# A nanobody against an S4 domain-containing protein

The surface covered by the binder ran from the target's N-terminal tail and first strand, across a turn between two later strands, to a pair of helices and the loop joining them. The target was an RNA-binding S4 domain-containing protein from Actinomycetota, possibly a single domain of it, and the binder was a 120-residue nanobody. All structures and binding outcomes described here were computed, and none came from an experiment.

Target sequence: MTSEPVIEVPIHDDAIRLGQLLKLSGVVEDGAEARELIQTGRVSVDGEVETRRAHQVAPGSRVELPGVVLTVVHAGTES

Starting nanobody: QVQLQESGGGLVQPGGSLRLSCAASGSSLDVVRPGWYRQTPGNQRELVATISIDGITHYADSLKGRFTISRENAENTVYLQMNSLKPEDTAIYYCKYLVLISRTRPVRYWGQGTQVTVSS

Here is the predicted structure of the unmutated complex.
Amino acid sequence: MTSEPVIEVPIHDDAIRLGQLLKLSGVVEDGAEARELIQTGRVSVDGEVETRRAHQVAPGSRVELPGVVLTVVHAGTES
Amino acid sequence: QVQLQESGGGLVQPGGSLRLSCAASGSSLDVVRPGWYRQTPGNQRELVATISIDGITHYADSLKGRFTISRENAENTVYLQMNSLKPEDTAIYYCKYLVLISRTRPVRYWGQGTQVTVSS
Repeated sequence: MTSEPVIEVPIHDDAIRLGQLLKLSGVVEDGAEARELIQTGRVSVDGEVETRRAHQVAPGSRVELPGVVLTVVHAGTES
Repeated sequence: QVQLQESGGGLVQPGGSLRLSCAASGSSLDVVRPGWYRQTPGNQRELVATISIDGITHYADSLKGRFTISRENAENTVYLQMNSLKPEDTAIYYCKYLVLISRTRPVRYWGQGTQVTVSS
């Protein structure tokens, strides 16, 4: 069950709120969709279900949701 | 380029059923998290359902129990079975495919929309 596509999401800060991460990655249409997925328990961060959209996610973290995996990376030096 | 063909909409009486389909054609790009959305006049497009590669589904809370999303094993067609339709389900239904061009840049492809009308 590991054939799901992986999207790298570069961030400029040391962390990003989970809800903003989903929006930034392009995998949801807006904040309402992000909130619904998170609050209904469909999103995990580093293997643990996270239901708080304000949870801070740092570079190096792996975020899973239905149909896709996000890996957070630090932007700025890989352009 | 990915092209999406939606079908299955139409006019139905309350309590009736429709099955929508969305077939993607074009390049053999990686498609992630296909789903269905709907829009009524004056409102933002809202999520209806999504399905993962492994068949794991998600539905908007307001629709739980009445709609079922599924996919063909070939990965390029998704279906939405809509049962017990209500006038409130009247909307334009859109399929969406996310396609990875690169590991950091998903691109959205939307269908043209199919009208579902549930008469009172």

Residues are numbered sequentially along each chain, not by an antibody scheme, and belong to the binder unless assigned to the target. At each step a script made changes to the baseline, the best design so far. The starting design could not be placed on the target with confidence.

## CDR2 and the flanks of CDR3

Introducing I53H/L98H, in CDR2 and CDR3 respectively, was predicted to lower binding. Neither this variant nor the starting design had a reliable pose, so the comparison was uncertain and no contact could explain it.

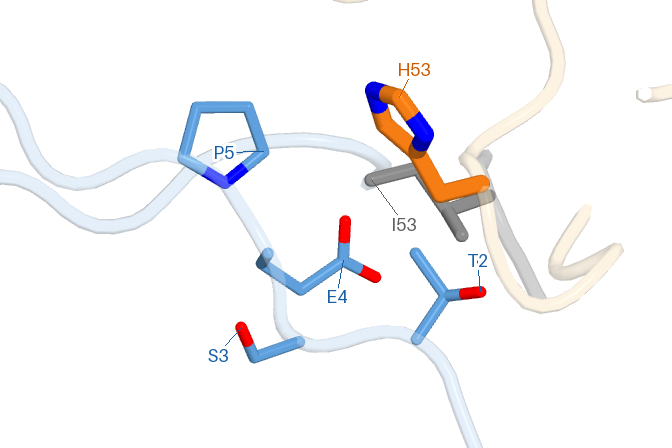
I53H near target T2, S3, E4 and P5, with the old side chain in gray, the new in orange and target residues in blue. In every panel, a dashed line is a polar contact in that particular model; the discussion ignores those that don't recur across predictions.

With I53N alone, predicted affinity rose, and the variant became the baseline. The binder now had a credible pose, in which N53 brushed the target's tail from T2 to P5. A small polar residue may have suited this largely polar stretch better than isoleucine, although such light contact hardly explained the gain.

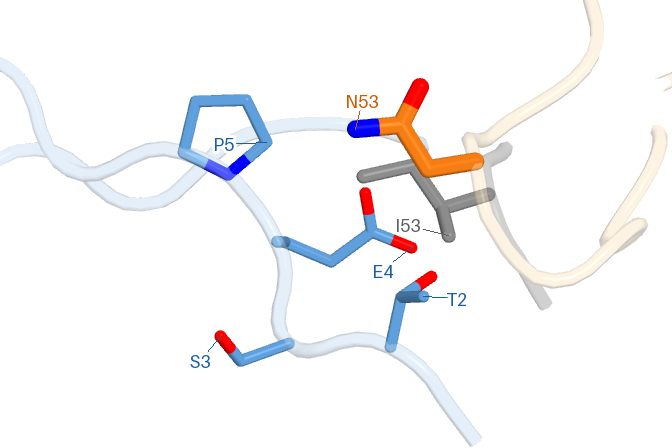
I53N beside target T2, S3, E4 and P5.

P106M/R108Y, in CDR3, left the nanobody a much weaker predicted binder, without a dependable pose. P106 had rested on target I7, while R108 had hydrogen-bonded to the backbone of target G26 and V28 and formed a salt bridge with target E29. Tyrosine could not supply that positive charge, a plausible cause of the loss, but the two changes were not separated.

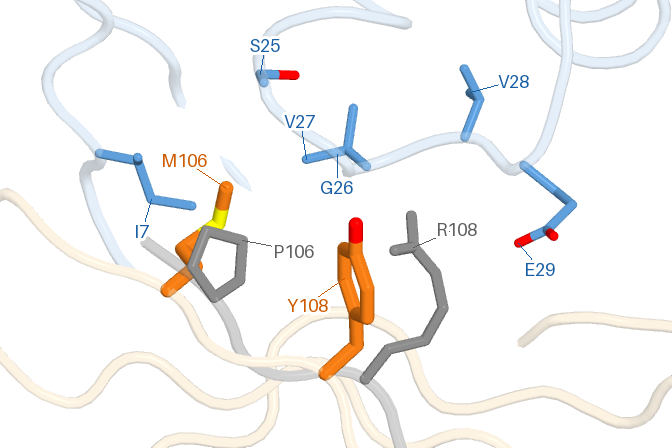
P106M/R108Y with target I7 and the stretch from S25 to E29.

In the K96P variant, the modelled interaction was weakened and the pose became uncertain. K96, at the base of CDR3, had packed against target E29 and paired with its charge. Proline removed that pairing and may also have distorted the strand leading into the loop.

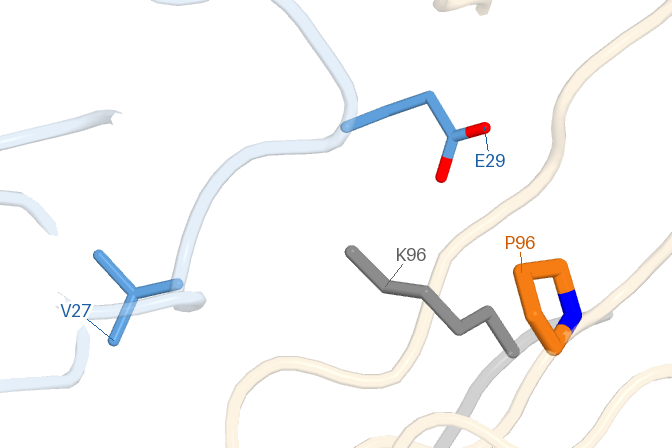
K96P near target V27 and E29.

Introducing S52R in CDR2 was predicted to lower binding sharply. The serine had hydrogen-bonded to target E4, whereas the arginine variant could not be placed reliably. Arginine might seem a natural partner for glutamate, but there was probably too little room for it.

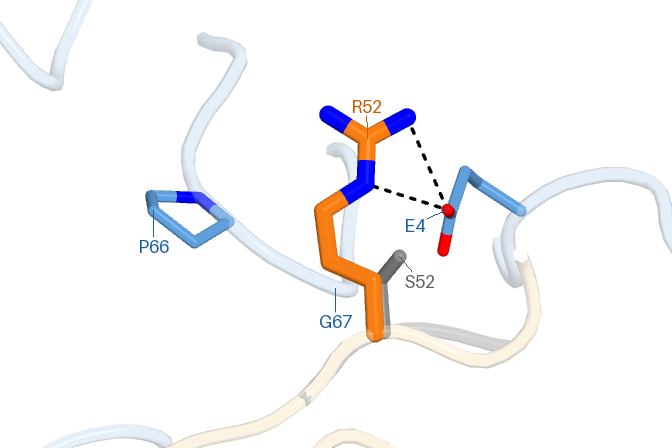
S52R with target E4, P66 and G67.

When the binder carried H58K, also in CDR2, its computed affinity fell steeply and no clear pose remained. H58 had packed against target L37 and R42 and hydrogen-bonded to the latter. Lysine presumably lost the fit of the ring while bringing a positive charge next to that arginine.

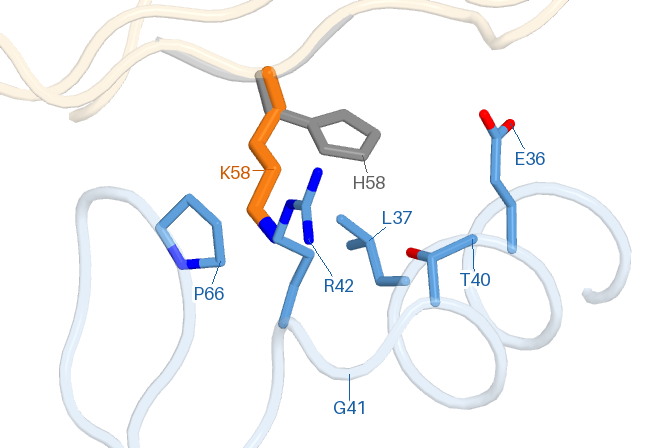
H58K, with the variant laid onto the earlier design's pose, near target E36, L37, T40, R42 and P66.

## The target's tail and the loop between its helices

D54N, in CDR2, made the nanobody a stronger predicted binder and was carried forward. The aspartate had sat close to the like charge of target E4. Asparagine packed on that glutamate and hydrogen-bonded to the backbone of target T2, while H58 gained contact with target P66. Since the two side chains are nearly the same shape, relief of repulsion was the likely explanation.

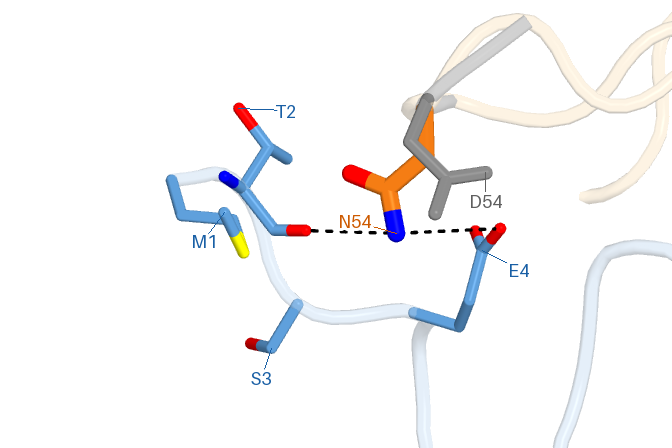
D54N beside target M1, T2, S3 and E4.

In the L98F variant, the predicted interaction was greatly weakened. This CDR3 leucine had packed on target V27, and the phenylalanine spread onto target G26 and V28 as well. R33 also reached target V27, but K96 lost its packing on target E29, R103 its packing on target E8, and R108 its hydrogen bond to target G26. The larger ring appeared to win contact locally by displacing its neighbours.

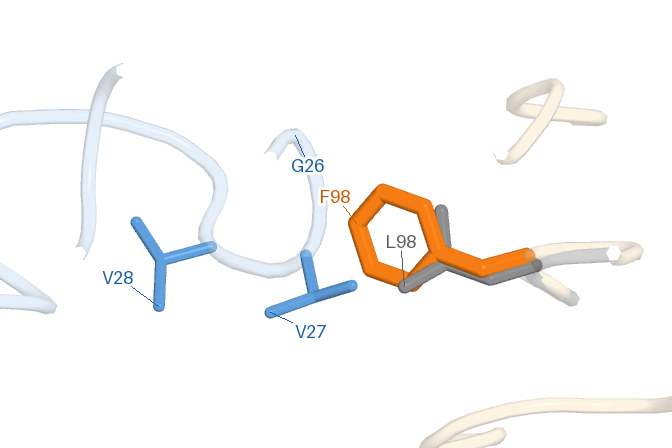
L98F against target G26, V27 and V28.

Introducing V32I/L98F was also predicted to lower binding greatly, this time leaving no trustworthy pose. V32, in CDR1, had packed between target P5 and V68, and L98 on target V27. Enlarging both may have crowded the interface, though L98F alone had sufficed for a large loss.

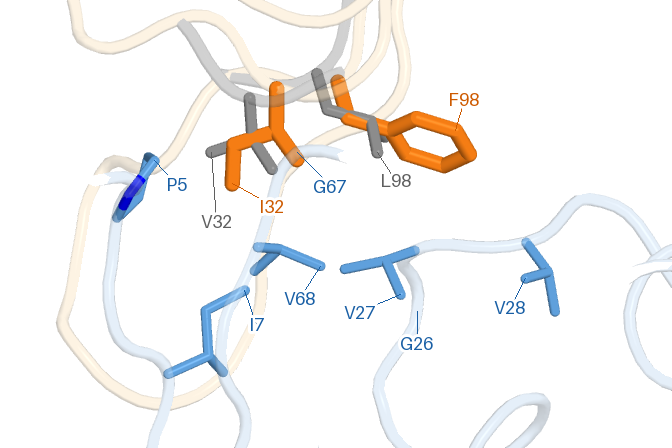
V32I/L98F with target P5, I7, G26 to V28, G67 and V68.

With V32I/N54D/R108H, expected affinity dropped far below the baseline. I32 kept target P5 but exchanged target V68 for G67, and D54 restored the like charge beside target E4. H108 still bonded to the backbone of target G26 but lost the bond to target V28 and the salt bridge with target E29. New contacts elsewhere, including a salt bridge from K96 to target E33, did not compensate. Both charge changes looked unfavorable, but their shares could not be assigned.

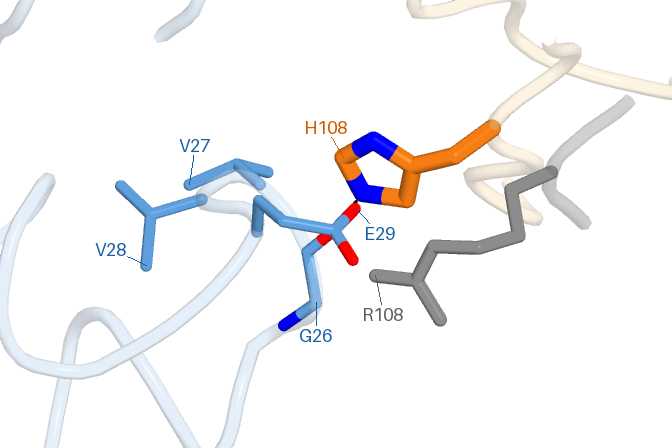
R108H beside target G26, V27, V28 and E29.

## Side chains along the N-terminal segment

N53V/P106H left the nanobody about as good a predicted binder, and the baseline was kept. N53, whose backbone by now hydrogen-bonded to target E4, gave way to a valine that only grazed the tail. H106 retained proline's packing on target I7 and G26 and added a hydrogen bond to the backbone of target S25. Either both positions were tolerant or a small loss and gain cancelled.

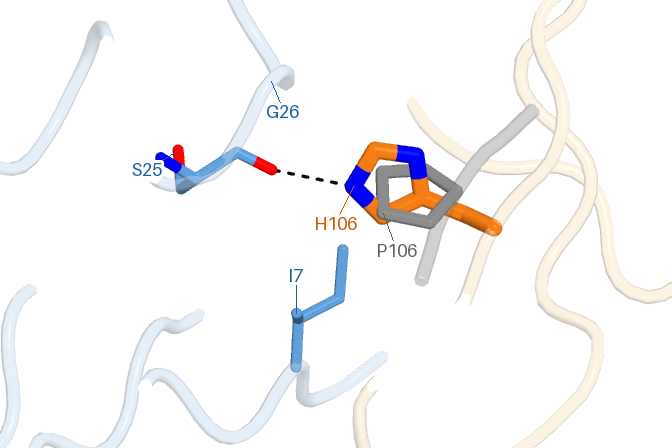
P106H with target I7, S25 and G26.

In the S52A variant, the computed interaction was weakened. Alanine could not make serine's hydrogen bond to target E4, and N54 lost its packing on that residue, although R105 gained a bond to the backbone of target L24. Together with S52R, this suggested that the position needed both small size and a hydrogen-bonding group.

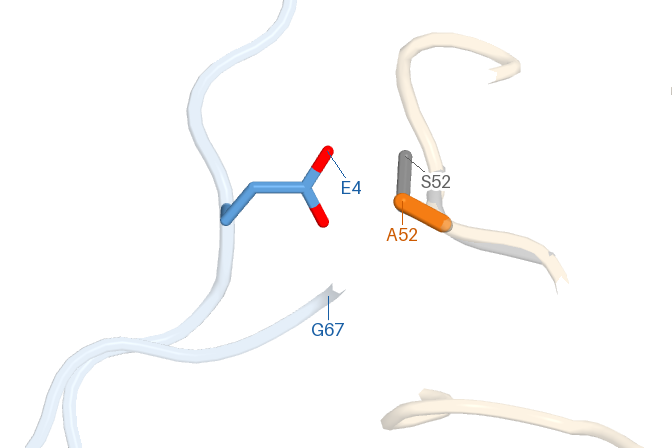
S52A near target E4 and G67.

Introducing N53P/P106T was predicted to lower binding severely. P53 packed on target P5 in place of the backbone bond to target E4, T106 kept target I7 but lost target G26, and R33 lost its packing on target P66 and V68. Valine at 53 had given up the same bond without a net cost, so proline's constraint on the CDR2 backbone was a more plausible cause. A contribution from T106 could not be excluded.

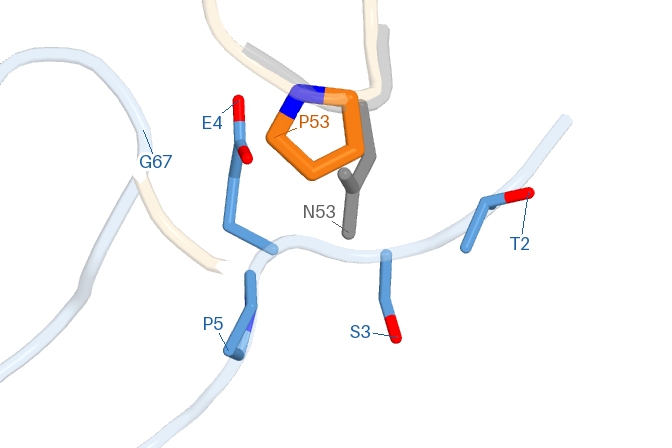
N53P with target T2 to P5 and G67.

When the binder carried K96W, its predicted affinity fell a long way and the pose was no longer well defined. Like proline, tryptophan removed the salt bridge with target E29, and its bulk probably added a clash.

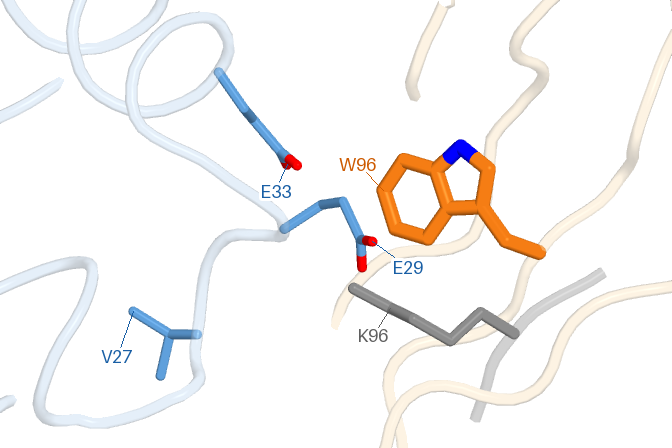
K96W near target V27, E29 and E33.

## CDR3 across the first strand and the adjoining loop

L100M/T104Y, both in CDR3, made the nanobody a stronger predicted binder and became the baseline. Methionine packed on target I7 as leucine had, while tyrosine extended threonine's contact with target E8 to target P10. R105 engaged target L24 and G26, whereas P106 and R108 lost their contacts with that glycine. The added packing may have helped, but neither change was tested alone.

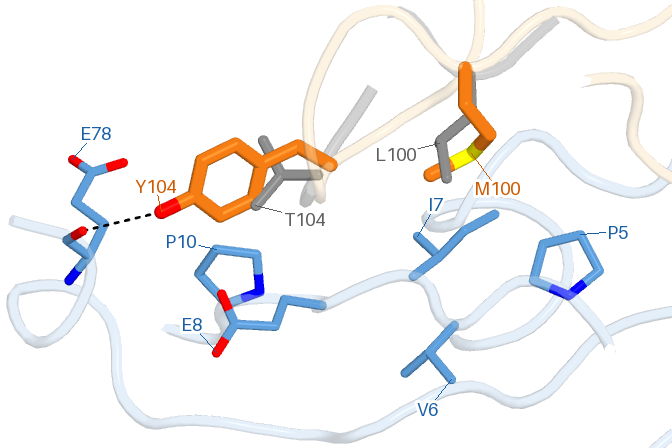
L100M/T104Y along target P5 to E8, with target P10 and E78 also drawn.

In the N54Q/K96R/Y104T variant, the modelled interaction was strengthened again, and these changes were retained. Q54 kept the bond to the backbone of target T2 and the packing on target E4, though not asparagine's other hydrogen bonds there. R96 preserved the salt bridge with target E29, while the restored T104 only skimmed target I7 and E8. Elsewhere, R33 reached target L65, N53 target T2 and P106 target G26. These shifts did not single out a cause, but tyrosine at 104 was evidently dispensable.

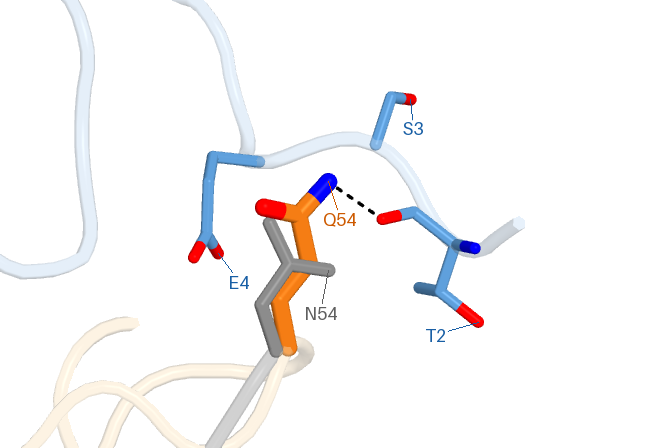
N54Q beside target T2, S3 and E4.

Introducing P106A was predicted to leave binding essentially intact, and the baseline stood. Alanine had no lasting contact where proline had packed on target I7 and G26, and R105 lost its hold on target L24 and G26. These contacts therefore seemed to contribute little.

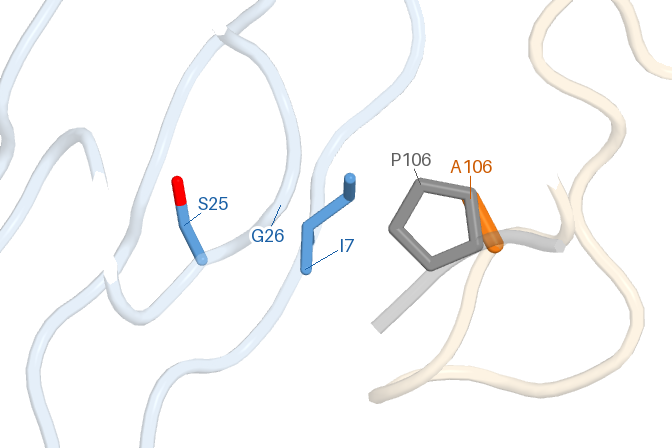
P106A near target I7, S25 and G26.

With V32I/Q54N/L98F, computed affinity fell markedly. I32 kept valine's contacts with target P5 and V68, N54 made only faint contact with the tail, and F98 again spread across target G26 to V28. R96 gained a salt bridge with target E33, but the framework residues Y37 and L47 lost their packing on it. The result was consistent with the earlier cost of L98F.

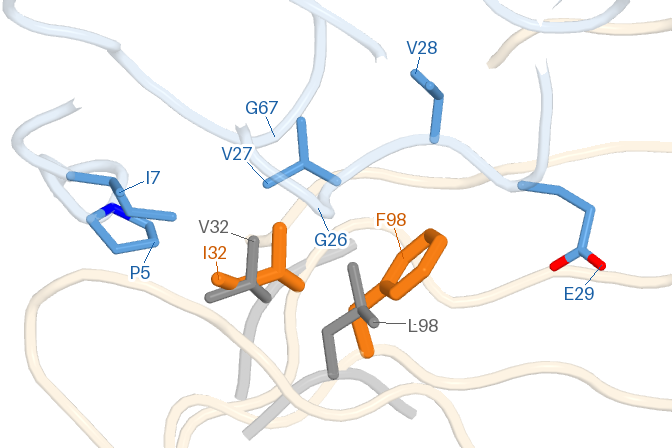
V32I/L98F with target P5, I7, G26 to E29 and G67.

D30L/Q54N/L98F likewise left the nanobody a far weaker predicted binder. In CDR1, D30 had made no steady contact, and leucine merely brushed target P5. N54 packed on target E4 without glutamine's bond to target T2. F98 covered the same loop as before, R96 switched its salt bridge from target E29 to E33, and Y37 and L47 again lost their packing on the latter. The phenylalanine remained the likeliest cause.

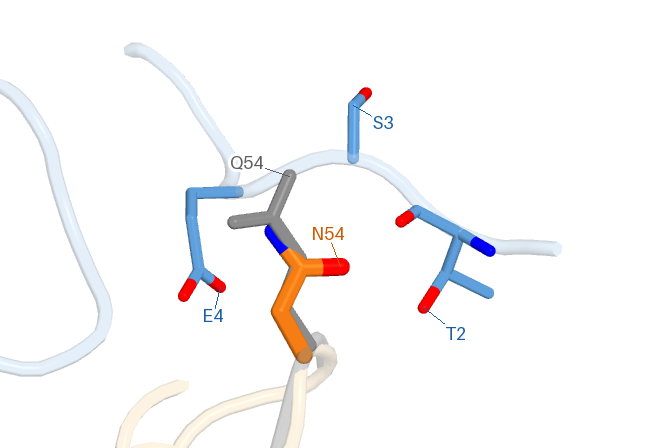
Q54N beside target T2, S3 and E4.

## The interface as a whole

The best design was the baseline established by N54Q/K96R/Y104T, which differed from the start by I53N/D54Q/K96R/L100M. It was predicted to bind far better than the starting nanobody, with a confidently modelled interface.

Final nanobody: QVQLQESGGGLVQPGGSLRLSCAASGSSLDVVRPGWYRQTPGNQRELVATISNQGITHYADSLKGRFTISRENAENTVYLQMNSLKPEDTAIYYCRYLVMISRTRPVRYWGQGTQVTVSS

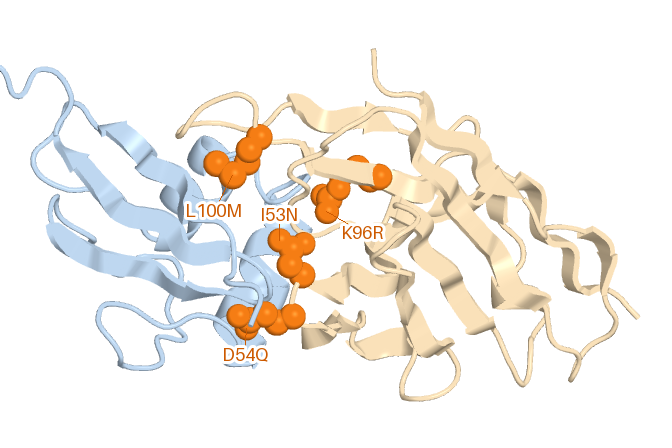
The final complex, with the target in pale blue, the binder in pale orange and the side chains that differ from the start as orange spheres.

The predictions favored positive charge facing target E29, supplied by lysine or arginine at 96 and by R108, which also bonded to the backbone of the neighbouring loop. Along the target's tail they favored small polar or neutral amide side chains: serine at 52, asparagine at 53, and asparagine or glutamine at 54. H58 suited target L37 and R42, and moderately sized hydrophobic residues covered the nonpolar patches, with V32 on target P5 and V68, L98 on target V27 and M100 on target I7. R33 and Y37 at target E33, and R103 at target E8, completed the modelled interface but were never varied. Positions 104 and 106 appeared more permissive.

The predictions argued against an acid beside target E4, lysine beside target R42, arginine or alanine at 52, loss of the charge at 96 and, less certainly, proline at 53. Most consistently, they argued against phenylalanine at 98, whose extra contact came at the expense of the surrounding fit.